# Editing a minibinder against a Streptomyces phosphatase

The surface covered by this binder, on glucosyl-3-phosphoglycerate phosphatase from Streptomyces, consisted mostly of helices, with exposed hydrophobic side chains and polar loops alongside. The target sequence may represent just one domain of the enzyme.

Target sequence: MLVTLVAAARSSAVLDIRFGDDRPLDVAGWQALERAMPVLLPLAAAELRYCSPTPCSRQTGDALGLSPMAQPALRDCDMGRWHGLTLQEVTAREPAAVGTWLADPRSAPHGGEPLLSFVSRVGGWLDTRPIEGDGRVVAVTEPSVIRAAMLYALKAPPQSYWRTEVNPLSVVSLSGRPGRWSLRLG

Starting binder, 70 residues: SRPLTPAERHAAEQELIDELEEIVEPYIDAGEYDAALEAIEEYAKKLSEEWIPPLLKLLIRVYEKEREAQ

Here is the predicted structure of the unmutated complex.
């Protein structure tokens, strides 16, 4: 089977990022999506079409004609009490906790979901895809969810999460079957 | 002018991070913590989300040094 992951278009600039941010696409996000439309529209031919439940992922999927089904398992990492706070606000209030979060993938200083649990949850979604049909699956998610999927597929150490980069509207393909995913480039 | 490729943008942003680190350290050494924070905020406007971890590390360093000085 082939699982194609599409990063949602942009919903905020770095300065405006809030942990657990679920805002809709911003103007730059819509403009980038319009420019990428011709390349991404063929993905609507996929038999199974999913998205993260966030506005930016739903809007990106709808604009591509996917009419995707939202999947709670594809939601972004649960950031607990940091939800709604900016980078500066969290760092000023809890600098030691932020350091722990960056260094230890099993930690949940925010009271939410550890990075390791986030990776496992996304991996669980990958491993439960229906195997019937032509095997084509598309999902529109936040870049962070795609990073988690890549780590799971590659059996990478969790700290590799901070060395991954997925830009808005990037396309990442995973080929294989439950428990045996290969990252497909190109 | 044309838009930068993803690789060109990444390299330009890496240079911005390197510059920011060089700016922040003298401010910390001089005890000018507000100036360090202002520099971080100014540079963050120029960066994509992929640079959040290094920005957080700099923010942590400024706040920890400010606390140590008090």
């Amino acid at each position: 089977m082939l699982v194609t992951l599409v990063a949602a278009a942009r919903s905020s600039a770095v300065l405006d990022i809030r942990f657990g941010d679920d805002r809709p696409l911003d103007v730059a996000g819509w403009q980038a999506l319009e420019r990428a439309m011709p390349v991404l529209l063929p993905l609507a031919a996929a038999e199974l079409r999913y998205c993260s439940p966030t506005p930016c992922s739903r809007q990106t999927g709808d604009a591509l004609g996917l009419s995707p089904m939202a999947q709670p398992a594809l939601r972004d990492c649960d950031m607990g009490r940091w939800h709604g706070l900016t980078l500066q606000e969290v760092t000023a209030r809890e600098p030691a906790a932020v350091g722990t979060w960056l260094a230890d993938p099993r930690s949940a200083p925010h009271g939410g979901e550890p990075l390791l649990s986030f990776v496992s949850r996304v991996g669980g979604w990958l491993d439960t895809r229906p195997i019937e049909g032509d095997g084509r699956v598309v999902a529109v998610t936040e870049p962070s969810v795609i990073r988690a999927a890549m780590l799971y597929a590659l059996k990478a150490p969790p700290q590799s999460y901070w060395r991954t980069e997925v830009n808005p509207l990037s396309v990442v393909s995973l080929s294989g079957r439950p428990g045996r995913w290969s990252l497909r480039l190109g | 002018s044309r838009p930068l490729t993803p690789a060109e943008r990444h390299a330009a942003e890496q240079e911005l991070i390197d510059e920011l680190e060089e700016i922040v350290e003298p401010y910390i050494d001089a005890g000018e913590y507000d100036a360090a924070l202002e520099a971080i905020e100014e540079y963050a406007k120029k960066l994509s989300e992929e640079w959040i971890p290094p920005l957080l590390k700099l923010l942590i360093r400024v706040y920890e040094k400010e606390r140590e000085a008090q």

All structures here were computed, and every outcome reflects a prediction about the interface rather than a measured affinity.

In the starting model, the binder's third helix laid I52, P53, L56, L59, I60 and Y63 across a target surface formed by L87, Q88, T91, A92, P95, V98, L102 and W162. From the second helix, E41 hydrogen-bonded to target Q88 and A44 rested against target L15. In the connecting loop, E49 met target I17 and E50 lay near target E165.

Each variant was made from, and compared with, the best design up to that point, called the parent sequence.

## S48M/K57Y

Consider S48M/K57Y: relative to the parent sequence, predicted affinity was lowered. Binder S48, in the loop, had only grazed target V14, and K57, in the third helix, had grazed target L102. Both replacements added hydrophobic bulk, but the variant could not be placed reliably on the target, leaving the cause unresolved.

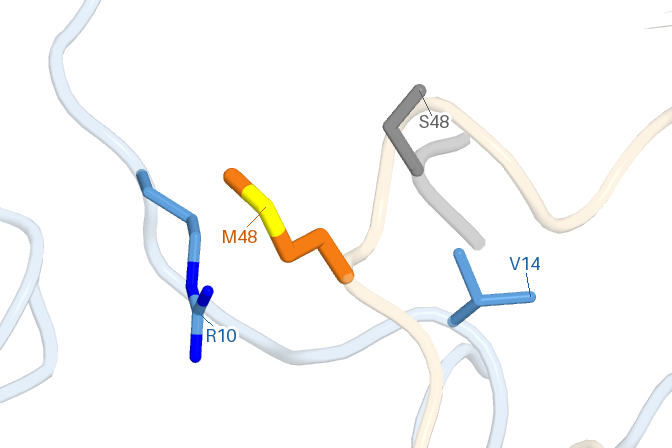
S48M near target R10 and V14, overlaid on the parent's pose, with the old side chain gray, the new one orange and target residues blue. The close-ups each come from a single predicted structure, whose polar contacts are dashed; the description keeps to bonds found in a majority of the models.

## K57R

For K57R, predicted binding deteriorated relative to the parent sequence. Arginine kept the positive charge beside target L102 while adding a broad guanidinium group, yet no dependable pose emerged. The lysine's marginal contact did not explain this sensitivity.

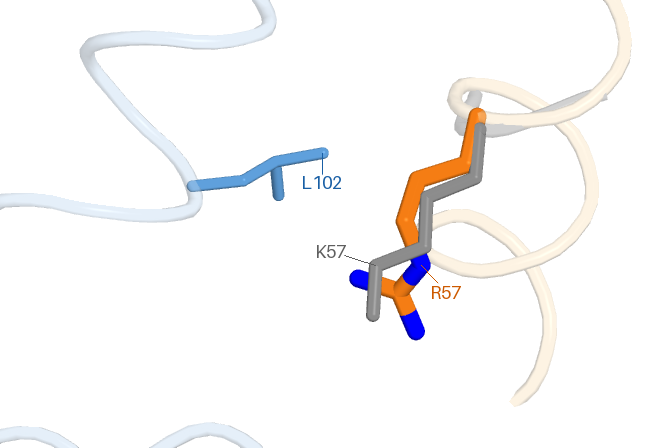
K57R beside target L102, overlaid on the parent's pose.

## L55I

When introduced into the binder, L55I improved predicted binding. This third-helix position traded a light touch on target V14 for one on L15, while binder E64 gained contact with target P95. Isoleucine branches closer to the backbone than leucine and may have subtly reseated the helix. The variant became the parent sequence.

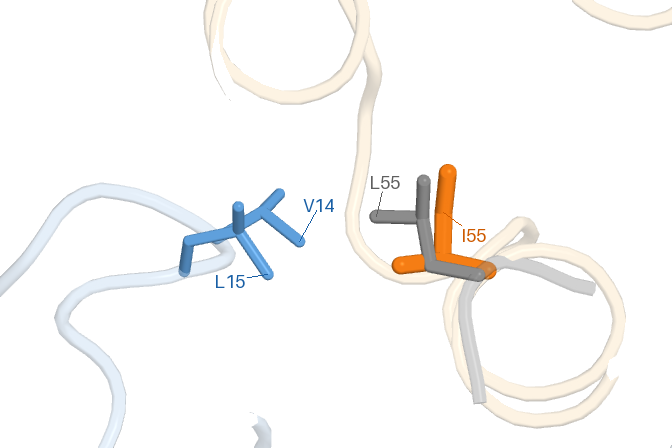
L55I with target V14 and L15.

## P53G/L56H

By the model's reckoning, P53G/L56H was a far weaker binder than the parent sequence. Binder P53 had rested on target W162, and L56 on target L87, V98 and L102. The variant had no trustworthy pose. Glycine's flexibility or histidine's polar ring on this hydrophobic patch could have been responsible.

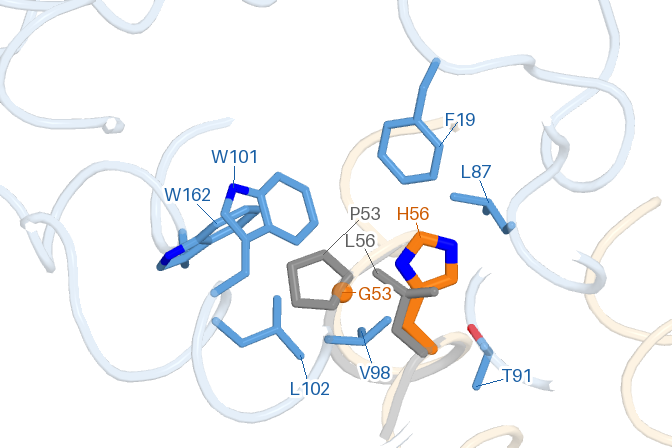
P53G/L56H overlaid on the parent's pose, near target L87, V98, L102 and W162.

## L59M

With L59M, predicted affinity fell far below that of the parent sequence. Binder L59 had nestled against target Q88 and T91 from the third helix, and the methionine variant could not be docked with confidence. Since both residues are hydrophobic, this isolated edit suggested that leucine's compact, branched shape mattered.

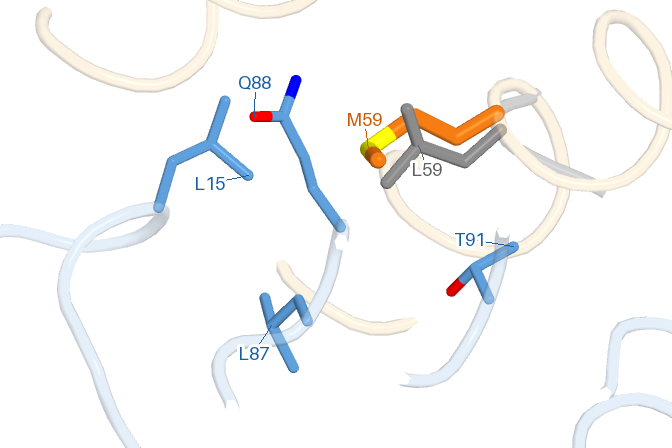
L59M overlaid on the parent's pose, among target L15, L87, Q88 and T91.

## I55V/E64M

For I55V/E64M, computed binding deteriorated sharply. Binder I55 had skimmed target L15, and E64, farther along the same helix, had leaned on target P95. Valine shortened the former and methionine removed the charge of the latter. With no reliable pose, neither could be singled out.

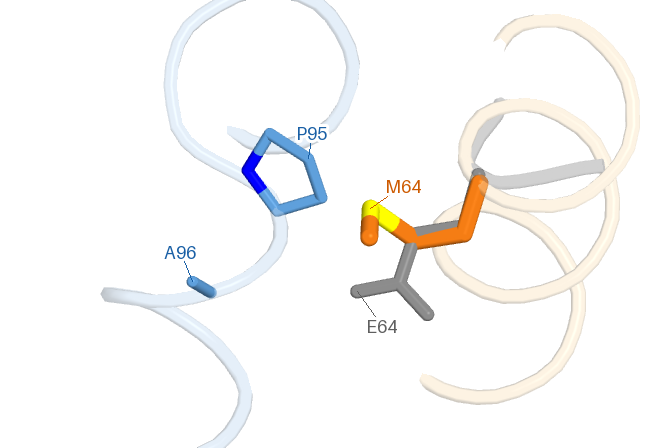
E64M near target P95 and A96, overlaid on the parent's pose.

## S48A/Y63L

Introducing S48A/Y63L greatly impaired predicted binding. In the parent sequence, binder S48 hydrogen-bonded to target E165, and Y63 covered target T91 and A92. The edits removed the serine hydroxyl and the broad aromatic ring together. Either loss might explain why the model found no convincing placement.

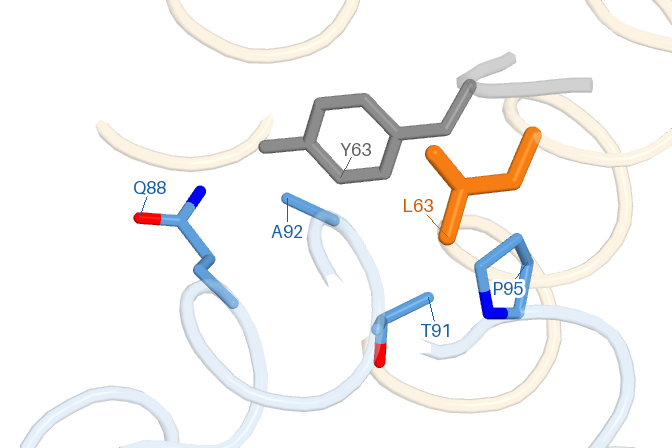
Y63L overlaid on the parent's pose, beside target Q88, T91, A92 and P95.

## E49V/P53V

The model rated E49V/P53V a much weaker binder than the parent sequence, and its pose was uncertain. Binder E49 had lain against target I17, and P53 against target W162. Valine is hydrophobic, like those partners, but its branching near the backbone may have suited the loop or the start of the helix poorly.

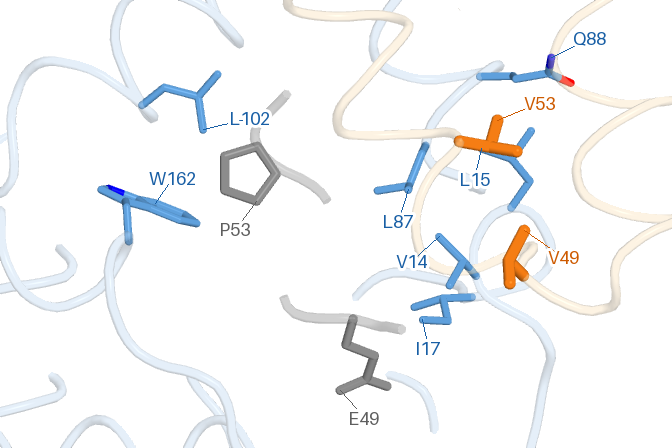
E49V/P53V overlaid on the parent's pose, with target I17, L102 and W162.

## L37Q/Y63S

Consider L37Q/Y63S: expected affinity was lowered relative to the parent sequence. At binder position 37, in the second helix, glutamine brushed target Q88 just as leucine had. S63 reached target P95 but gave up the tyrosine's contacts with T91 and A92, while binder E41 gained contact with target Q88. Losing the ring was a plausible cause, although it was not tested alone.

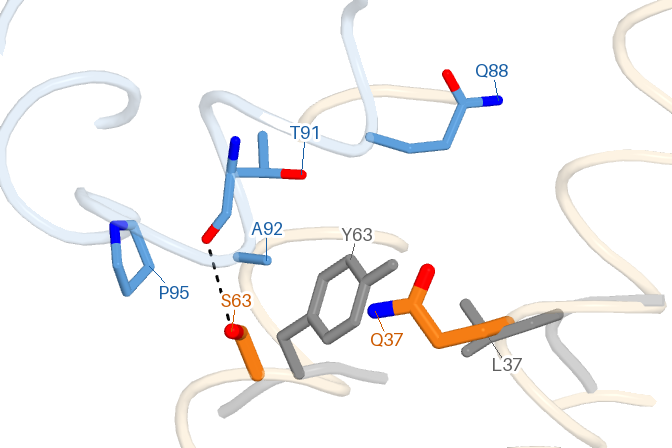
L37Q/Y63S with target Q88, T91, A92 and P95.

## L56F/L59H

For L56F/L59H, predicted binding deteriorated greatly. Binder L56 had contacted target L87, V98 and L102, and L59 had contacted target Q88 and T91. The variant gave no credible pose, perhaps because rigid rings could not fit where the leucines had sat.

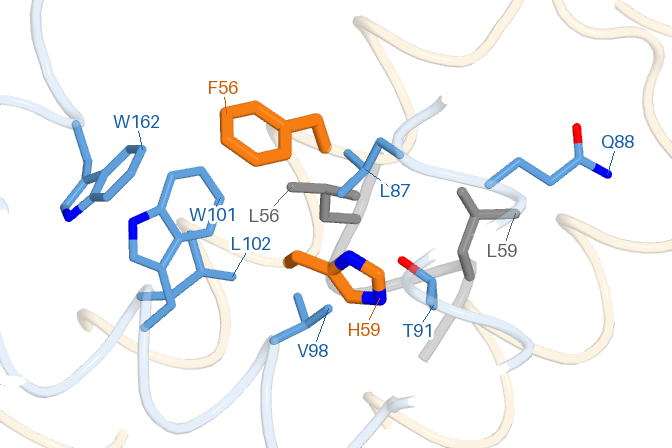
L56F/L59H near target L87, Q88, T91, V98 and L102.

## E50N/P53K

When introduced together, E50N/P53K greatly improved predicted binding. Binder E50 had held a negative charge close to target E165. Neutral N50 kept that contact and hydrogen-bonded to target R147, E165, N167 and the backbone of V166. Binder K53 lay across target L102 as well as W162, presumably using the hydrocarbon part of its side chain.

Elsewhere, binder H10 gained a hydrogen bond to target E165, while R9 lost its salt bridge there. Binder K45 and I52 picked up target L15 and I17, respectively. Replacing repulsion with hydrogen bonds was an attractive explanation, but the pair shared the credit, and both edits entered the parent sequence.

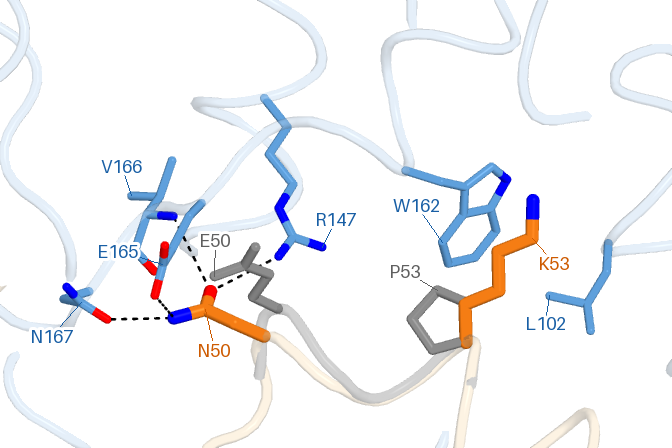
E50N/P53K with target L102, R147, W162, E165, V166 and N167.

## I52L/L56A

By the model's reckoning, I52L/L56A was a stronger binder than the parent sequence. Binder I52 had contacted target I17 and L87, whereas L52 met the aromatic faces of target W101 and W162. A56 kept only target L87, giving up the leucine's contacts with F19, V98 and L102.

Binder E41 regained its hydrogen bond to target Q88, and I55 settled against target L15, while K45 lost contact with L15 and Y63 with Q88. The smaller residue at 56 may have made room for L52, one helical turn away. Both edits were carried forward.

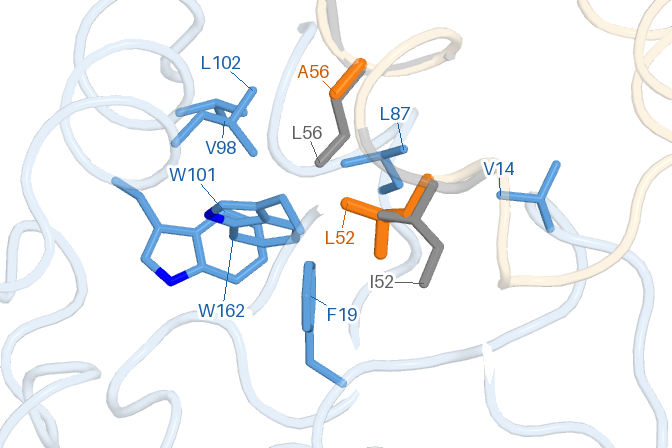
I52L/L56A among target F19, L87, V98, W101, L102 and W162.

## K45S/I55R

With K45S/I55R, predicted affinity dropped far below that of the parent sequence. In the binder's second helix, K45 had grazed target A13, whereas S45 contacted L15. Binder R55 abandoned target L15 for L87. Binder A44 also lost L15, and E41 lost its hold on target Q88, although Y63 gained contact there. A long, charged residue between these hydrophobic target side chains may have disturbed the fit, but the serine's contribution remained unknown.

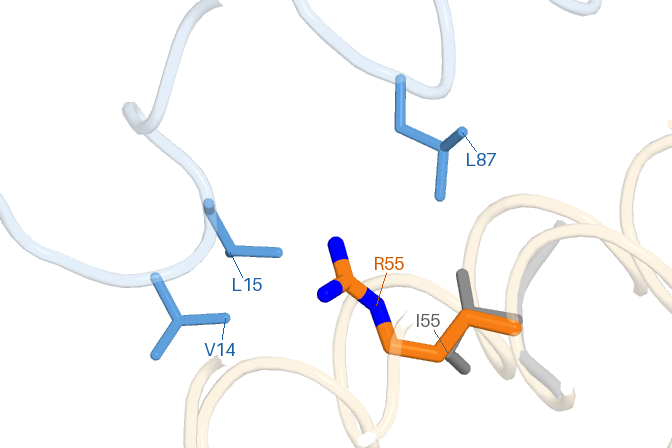
I55R with target V14, L15 and L87.

## S48Y/W51Y

For S48Y/W51Y, modelled binding deteriorated markedly. In the binder's loop, S48 had lightly touched target S12 and V14, and W51 had skimmed V14. The tyrosines instead made faint contacts with target N167 and E165, respectively, and binder I55 shifted from target L15 to L87. This suggested a rearranged loop, although such light contacts did not explain the size of the loss.

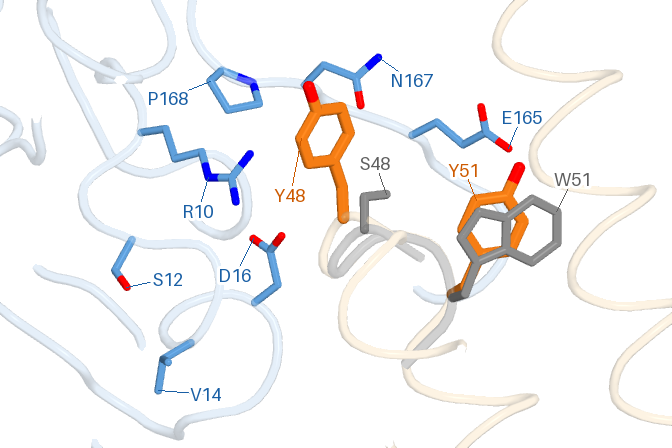
S48Y/W51Y near target S12, V14, E165 and N167.

## K53I

Introduced alone, K53I impaired predicted binding. Binder K53 had spanned target L102 and W162, but isoleucine retained only W162, and neighboring binder L52 lost its own contact with that tryptophan. The branched side chain may have interfered with how the start of the helix sat on the target.

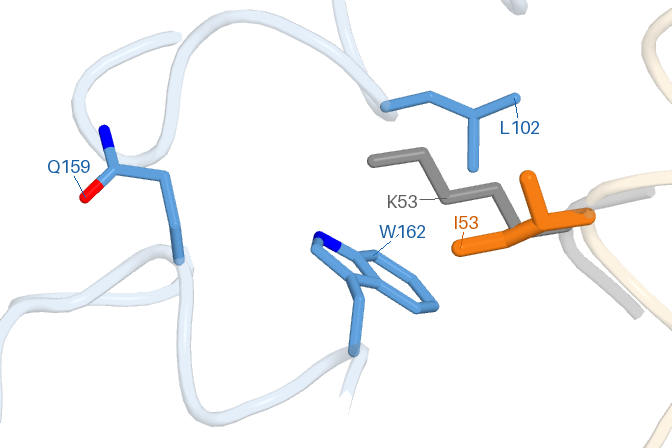
K53I with target L102, Q159 and W162.

## E41K/K53A

The model judged E41K/K53A about as good a binder as the parent sequence, which was retained. Binder K41 still lay against target Q88 but lacked the glutamate's hydrogen bond. A53 kept target W162 and lost L102, while binder I55 gained target L87.

Unless the edits offset each other, neither that hydrogen bond nor the lysine's reach to L102 was essential. Isoleucine's cost at 53 therefore seemed more likely to come from its shape than from the lost L102 contact.

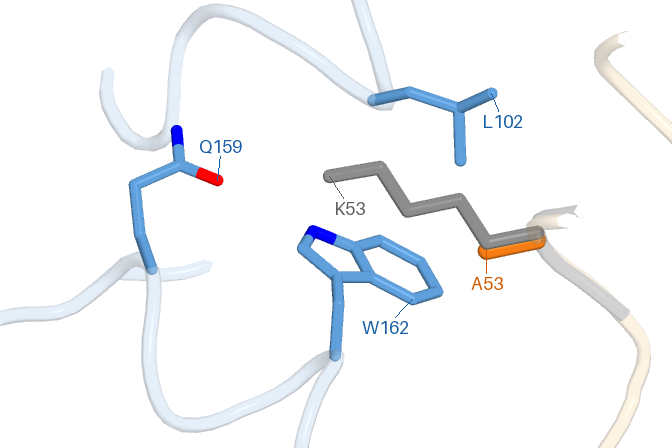
K53A with target L102, Q159 and W162.

## The resulting design

The best design carried E50N/I52L/P53K/L55I/L56A. It was predicted to bind far better than the starting design, with a confidently modelled interface.

Final sequence: SRPLTPAERHAAEQELIDELEEIVEPYIDAGEYDAALEAIEEYAKKLSENWLKPIAKLLIRVYEKEREAQ

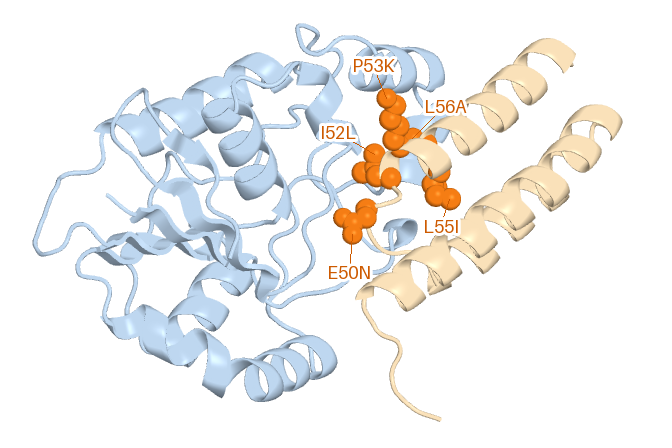
The final complex, with the target pale blue, the binder pale orange and side chains differing from the start shown as orange spheres.

## What this target wants from a binder

The predictions favored a closely fitted third helix. Binder L52 and K53 met target W162, with L52 also reaching W101. I55 contacted target L15, A56 and L59 contacted L87, and I60 and Y63 covered the surface around T91 and P95. At the far end, binder R67 hydrogen-bonded to the backbone of target A92 and R93.

Shape appeared to matter as much as hydrophobicity. Single edits favored isoleucine over leucine at 55, leucine over methionine at 59, lysine over isoleucine at 53 and lysine over arginine at 57. Paired edits supported a small residue at 56 alongside leucine at 52, and keeping tyrosine at 63. Near target E165 and N167, the favored binder offered a neutral hydrogen-bonding side chain, N50.

The predictions argued against an acid beside target E165, rings at binder positions 56 and 59, valine or glycine at 53, arginine at 55, and replacing S48. These cautions came from paired edits and so remained tentative for any one position.